Mutating a minibinder against an ArsR/SmtB family transcription factor

The target is an ArsR/SmtB family transcription factor from Micromonosporaceae.

Target sequence: MAHQCGESAATTAAVRVLDGVSALRAVADPIRLQVLGVLTAEPQQSYSARQLAHRLGITFSLMHYHLRVLTEEGMVRVVSQRTGHGRAERCFQTAQLALRWEFPPVSGEGCPPTSGGDQPG

Starting binder: SREAVERVMRKVDELVRRAGGIPPEFLREMRKLVRKAARAILAVGGYEPLELGRMFARFIISEWRKYVARQQ

The two are predicted to dock like this:
Amino acid sequence: MAHQCGESAATTAAVRVLDGVSALRAVADPIRLQVLGVLTAEPQQSYSARQLAHRLGITFSLMHYHLRVLTEEGMVRVVSQRTGHGRAERCFQTAQLALRWEFPPVSGEGCPPTSGGDQPG
Amino acid sequence: SREAVERVMRKVDELVRRAGGIPPEFLREMRKLVRKAARAILAVGGYEPLELGRMFARFIISEWRKYVARQQ
């Protein structure tokens, strides 16, 4: 339980480069992308799971699950706790201002894209 | 849309096939993840299917090469 609450290095990266299967899994969900969208639109603002659940129209339990996934991947951080359901309620901020897909090129990546778009299967 | 997701997957399959050497079982699992990610990302918007397809093909090829390196 001793983790990033309140005393973590509270820095927000300008850009987070997505790398690896776990990072891609974390963003392969429309709700998690919407959460990141909300948080990055106001990167100085913190939101509780209840506020985010209300805003996205989903249950608290489902939002808590999504925030856990994002926090474990380091895309969201806990920055404060406030009284909500009594005493302790976590608040969340984005850990980055933008996400970028920069997979390194590999030898034999193939031909340049064909102009005109679609390709036969 | 479903058409956009399929455009992504067609481009992925084209580039992965041209690179060659990726086993079907590995490709099957990677395609599941990439399709799910494409669906989520395109639903939010702001990305062109062909660009996303190129990025995901690079991802699959890179992940396969990292996997092979770890087996040594």
């Amino acid at each position: 339980m001793a983790h990033q609450c309140g005393e973590s290095a509270a820095t927000t990266a300008a850009v987070r480069v997505l790398d690896g299967v776990s990072a891609l899994r974390a963003v392969a969900d429309p709700i998690r992308l919407q959460v990141l969208g909300v948080l990055t639109a106001e990167p100085q603002q913190s939101y509780s799971a209840r506020q985010l659940a209300h805003r996205l129209g989903i249950t608290f339990s489902l939002m808590h699950y999504h925030l856990r996934v994002l926090t474990e991947e380091g895309m969201v951080r806990v920055v404060s706790q406030r009284t909500g359901h009594g005493r302790a309620e976590r608040c969340f901020q984005t850990a980055q201002l933008a996400l970028r897909w920069e997979f390194p090129p590999v030898s034999g990546e193939g031909c340049p894209p064909t102009s005109g778009g679609d390709q036969p299967g | 849309s479903r058409e956009a997701v399929e455009r992504v997957m067609r481009k992925v399959d084209e580039l992965v096939r041209r690179a060659g050497g990726i086993p079907p079982e590995f490709l099957r699992e990677m395609r599941k993840l990439v399709r799910k990610a494409a669906r989520a990302i395109l639903a939010v918007g702001g990305y062109e299917p062909l660009e996303l397809g190129r990025m995901f093909a690079r991802f699959i090829i890179s992940e396969w090469r990292k996997y092979v390196a770890r087996q040594q």

All structures and binding effects described here are computed predictions, not measurements.

1. The first candidate carries Arg31→Lys, in the binder's second helix, where the arginine has no steady contact with the target. Predicted affinity is essentially unchanged, and the starting binder remains the best design so far. Lysine keeps the positive charge and likewise stays clear of the interface.

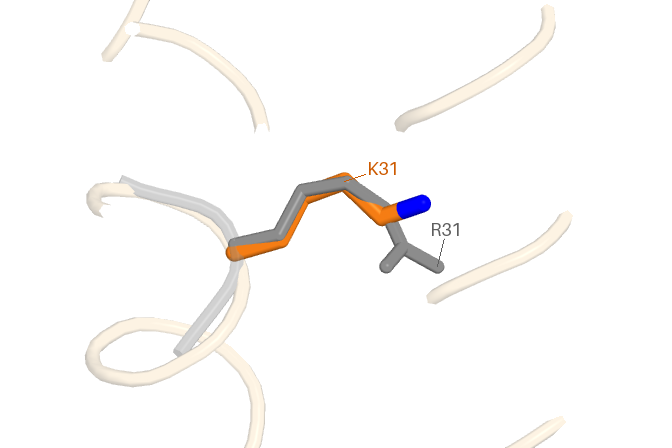
Arg31→Lys, with the old side chain gray and the new one orange; target residues, blue in these close-ups, are too distant to appear here. The close-ups each come from a single predicted structure, whose polar contacts are dashed; the discussion ignores those that don't recur across predictions.

2. Leu33→Trp and Ala40→Arg both alter the second helix. The binder's Leu33 rests against target Leu24 and Arg25, and its Ala40 against target Ala28, Asp29 and Pro30. The candidate badly underperforms in silico, and no reliable binding pose emerges. Either larger side chain could crowd a close-fitting surface, but their effects cannot be separated.

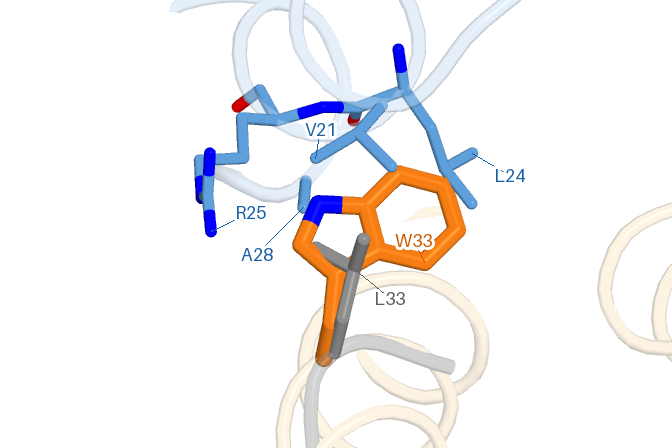
Leu33→Trp, overlaid on the earlier pose, beside target Val21, Leu24, Arg25 and Ala28.

3. Ala37→Leu enlarges a second-helix residue that sits against target Leu24 and Ala28. Predicted affinity is lower. The leucine also reaches target Val27, but the binder shifts, separating its Phe56 from target Leu24 and breaking its Lys66 salt bridge to target Asp19. The extra bulk seems to cost more elsewhere than it gains locally.

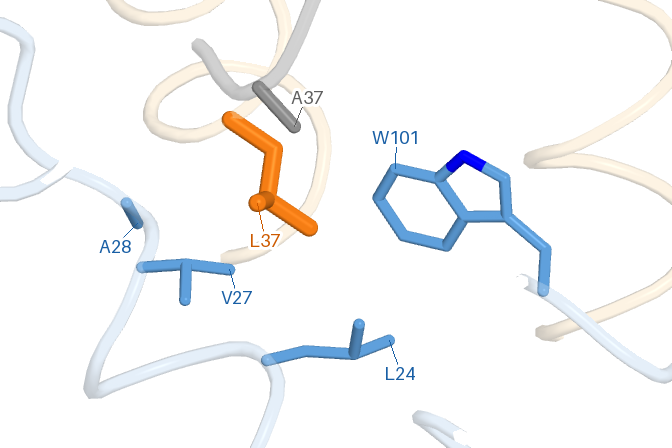
Ala37→Leu among target Leu24, Val27, Ala28 and Trp101.

4. Leu33→Ala shortens the binder side chain lying on target Leu24 and Arg25. This time predicted affinity is much lower. Alanine only grazes Leu24, suggesting that the position needs leucine's reach to bury this nonpolar patch.

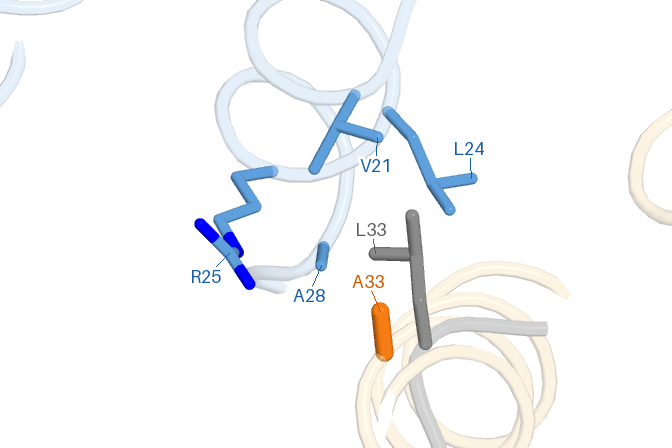
Leu33→Ala facing target Val21, Leu24, Arg25 and Ala28.

5. Glu14→Lys reverses a charge in the binder's first helix, at a site with no lasting target contact. The candidate performs about the same in silico and is not kept. The lysine finds no steady partner either. A shift in pose brings binder Ile41 onto target Leu33 and binder Glu63 onto target Gly20, without evident benefit.

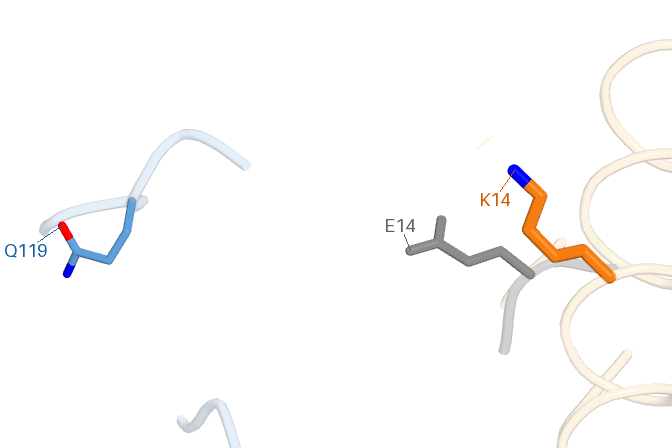
Lysine replacing Glu14, shown with target Gln119.

6. Lys36→Ser changes a second-helix residue that lies across target Ala28. The result is a much lower predicted affinity. Serine hardly reaches Ala28, so the long hydrocarbon stem of lysine probably supplies useful packing.

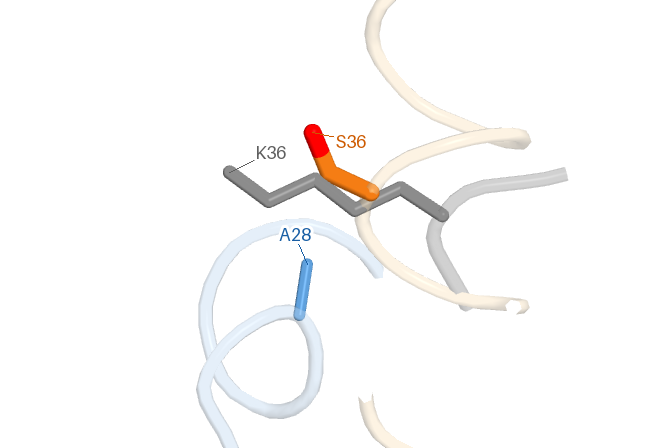
Lys36→Ser beside target Ala28.

7. Arg7→His, in the first helix and away from the target, comes with Lys36→Met at the contact with target Ala28. The pair underperforms in silico. His7 makes no steady contact, while methionine still covers Ala28 in a shifted pose. Length alone may not be enough at position 36, although the histidine could also be responsible.

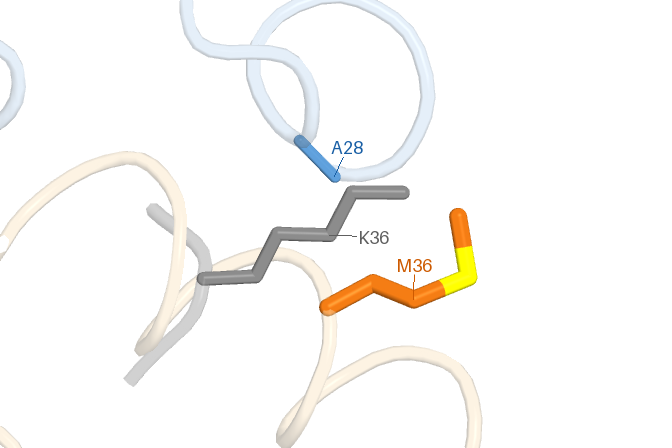
Lys36→Met next to target Ala28.

8. Ile41→Val trims a second-helix residue touching target Trp101, and Arg58→Gln replaces a third-helix residue that forms a salt bridge with target Glu109. Predicted affinity comes out lower. Valine still meets Trp101, and glutamine settles against target Pro104. As the pose moves, binder Tyr47 hydrogen-bonds to Trp101 and binder Phe56 packs against it. These gains may not offset the lost charge pair or the smaller side chain at 41.

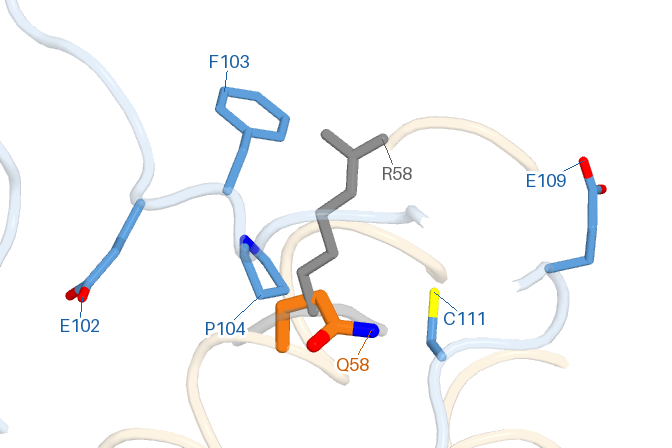
Arg58→Gln with target Glu102, Phe103, Pro104, Glu109 and Cys111.

9. Glu63→Lys reverses a third-helix charge. The glutamate leans on target Val21 and sits near target Asp19, which is also negative. Predicted affinity is far lower. The binder moves, and lysine merely brushes target Asp19 and Gly20. Losing the Val21 contact may outweigh any relief of repulsion, and the new positive charge might also clash with the binder's nearby Lys66.

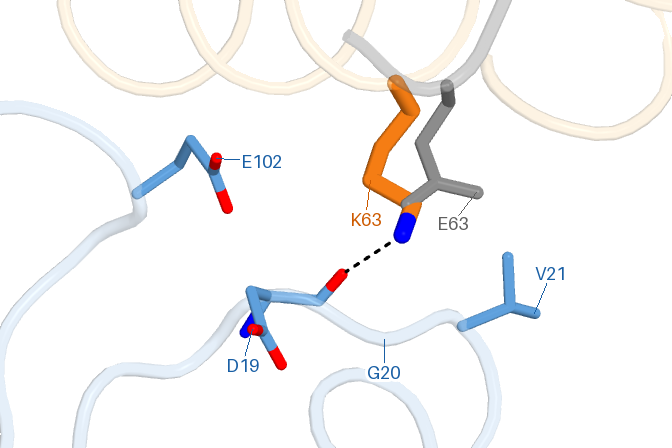
Glu63→Lys near target Asp19, Gly20, Val21 and Glu102.

10. Phe59→Ile and Ser62→Arg both fall in the third helix. The phenylalanine contacts target Gly20, Val21, Leu24 and Phe103, while the serine just skims target Pro104. In silico, the candidate underperforms. Isoleucine gives up Phe103 and picks up target Asp19 and Trp101, while arginine hydrogen-bonds to the Asp19 backbone and pairs with target Glu102. The shifted binder also loses its Ala37 contact with Leu24 and its Lys66 salt bridge, so the new polar bonds may come at the expense of overall fit.

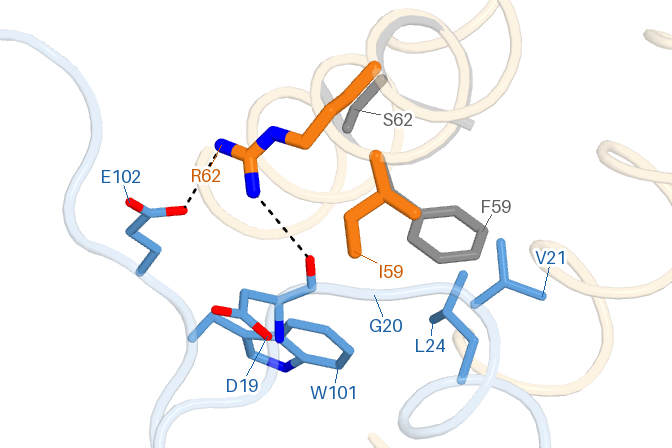
Phe59→Ile and Ser62→Arg with target Asp19, Gly20, Val21, Leu24, Trp101 and Glu102.

11. Pro23→Glu and Glu48→Pro change binder loop residues, neither in steady contact with the target. Predicted affinity is higher, and both mutations carry forward in the new best design so far. The new residues also stay off the target, and the pose shifts so that binder Ile41 and Tyr47 leave target Trp101. The contacts do not explain the gain, though altered loop flexibility might help seat the helices.

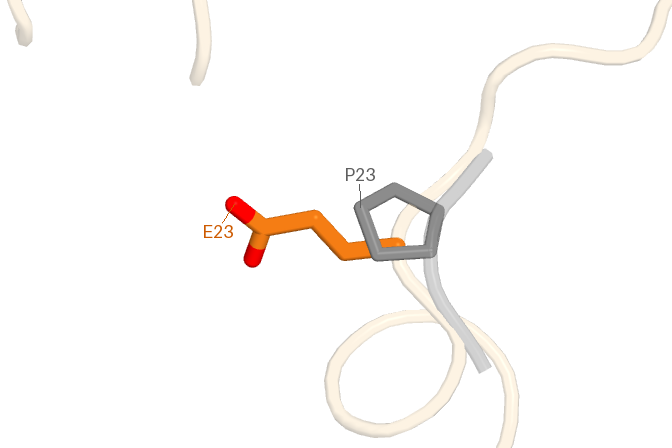
Pro23→Glu, with no target residue near enough to be shown.

12. Tyr47→Phe removes a hydroxyl from a binder loop residue that now has no stable target contact. Predicted affinity holds about level, so tyrosine stays. Phenylalanine only grazes target Gly116 and Gly117, and binder Arg58 gains a contact with target Pro105. The hydroxyl appears dispensable in this pose.

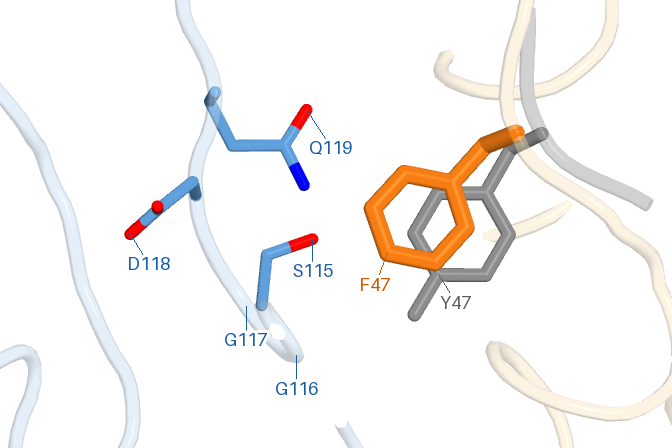
Tyr47→Phe alongside the target stretch from Ser115 to Gln119.

13. Phe56→Pro and Lys66→Arg alter the third helix, where the phenylalanine packs against target Leu24 and the lysine pairs with target Asp19. The candidate underperforms by a wide margin in silico. In a rearranged pose, proline meets target Trp101 instead, and arginine scarcely touches Asp19 and Gly20. Binder Ala37, Tyr47 and Pro48 gain contacts with target Trp101, Gly37 and Leu99, respectively. Proline may distort the helix, but the lost packing or salt bridge could matter too.

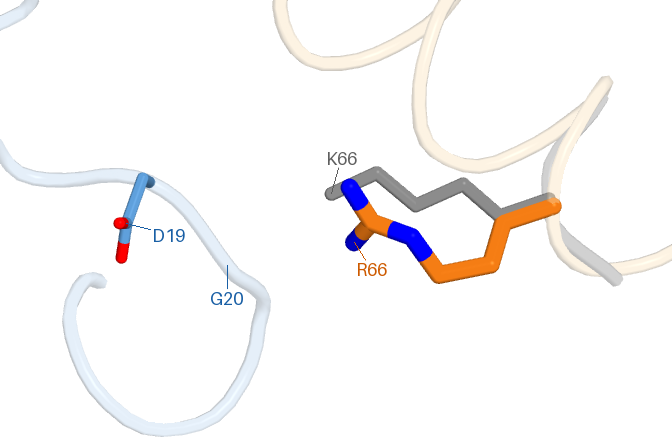
Lys66→Arg near target Asp19 and Gly20.

14. Lys36→Ser returns, now in the binder with the altered loops, where the lysine still covers target Ala28. Again, predicted affinity is lower. Serine barely reaches Ala28, and fresh contacts from binder Ile41 to target Trp101 and from binder Arg58 to target Pro104 and Pro105 do not compensate. Lysine's reach seems useful in both backgrounds.

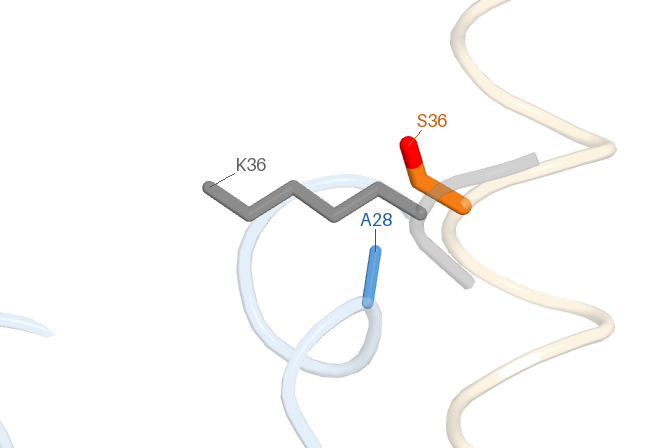
Serine in place of Lys36, opposite target Ala28.

15. Ala40→Gly removes the binder methyl group nestled against target Ala28, Asp29 and Pro30, while Gly45→His changes a loop residue with no steady target contact. Predicted affinity is far lower, and no dependable pose is found. Glycine could weaken both packing and helix, or histidine could strain a turn that suits glycine.

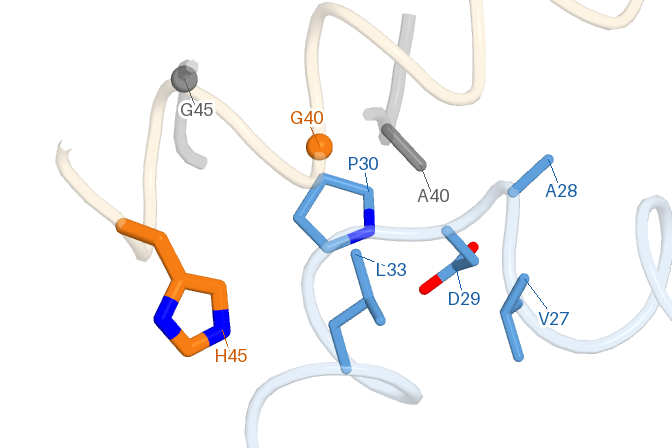
Ala40→Gly and Gly45→His with target Val27, Ala28, Asp29, Pro30 and Leu33.

16. Leu33→Lys introduces a charge where the binder's leucine now touches target Val21, Leu24 and Arg25. This candidate heavily underperforms in silico. The pose shifts, and lysine retains only the Val21 contact. A positive group probably sits poorly on a nonpolar patch bordered by arginine.

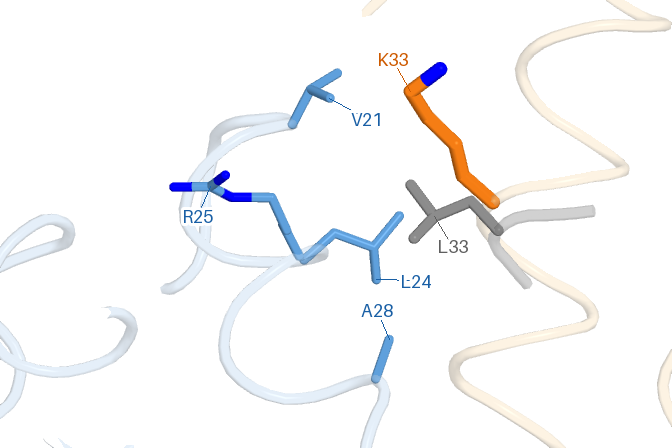
Leu33→Lys facing target Val21, Leu24, Arg25 and Ala28.

17. Ile41→Tyr enlarges a second-helix residue that by now only brushes the target's Leu33. The candidate outperforms the best design so far in silico and takes its place. Tyrosine packs against target Val27 and Leu33 and hydrogen-bonds to target Trp101. Binder Phe59 also gains a contact with Trp101, and binder Ser62 with target Phe103. The ring likely fills space that isoleucine left open, with a polar partner available at its edge.

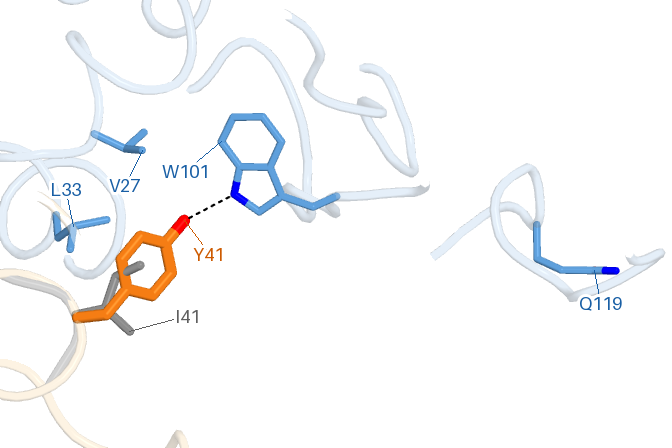
Ile41→Tyr among target Val27, Leu33, Trp101 and Gln119.

18. Arg65→Glu reverses the charge of a third-helix residue that lightly touches target Pro105 and Val106. Predicted affinity stays about the same, and the mutation is not kept. Glutamate makes no steady contact, suggesting that this fringe position contributes little.

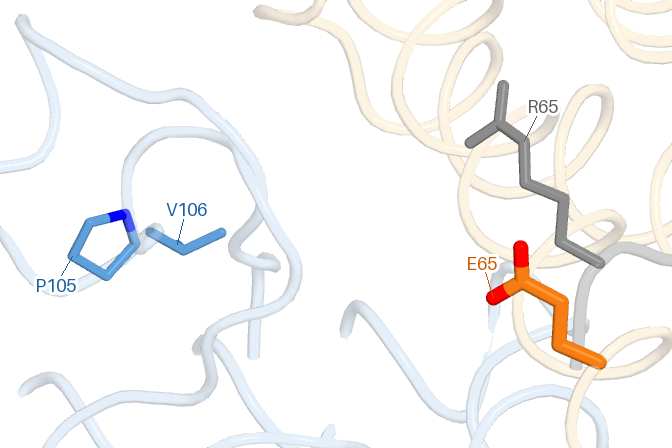
Arg65→Glu near target Pro105 and Val106.

The best design overall is candidate 17, which combines Pro23→Glu, Glu48→Pro and Ile41→Tyr. Its predicted affinity is far higher than the starting binder's, and its interface is modelled with confidence.

Final binder: SREAVERVMRKVDELVRRAGGIEPEFLREMRKLVRKAARAYLAVGGYPPLELGRMFARFIISEWRKYVARQQ

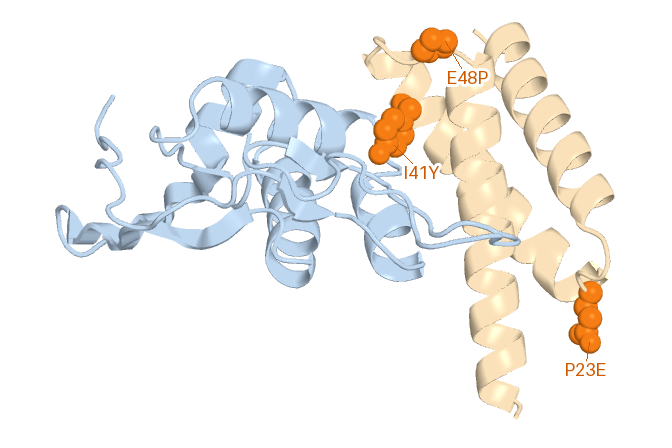
The final complex, with the target pale blue, the binder pale orange and the side chains that differ from the start as orange spheres.

The predictions favor a binder whose second helix fits closely along the target from Val21 to Leu33. Binder position 33 suits leucine, covering target Val21, Leu24 and Arg25, and position 36 suits lysine, reaching over target Ala28. Alanine is favored at 37 and probably at 40, though that position is only tested alongside other mutations. Position 41 has room for tyrosine, which combines nonpolar packing with a hydrogen bond to target Trp101.

On the binder's third helix, the predictions favor keeping Phe56 against target Leu24, Phe59 between the Gly20 to Leu24 patch and target Trp101 and Phe103, and Lys66 paired with target Asp19, although the evidence again comes from paired mutations. Binder Glu63 is preferred over lysine despite the neighboring negative charge. Away from the interface, Glu23 and Pro48 are favored as a pair.

The changes to avoid, by these predictions, are a short or positively charged side chain at binder position 33, serine at 36, added bulk at 37, lysine at 63 and, less certainly, glycine or proline within the contacting helices.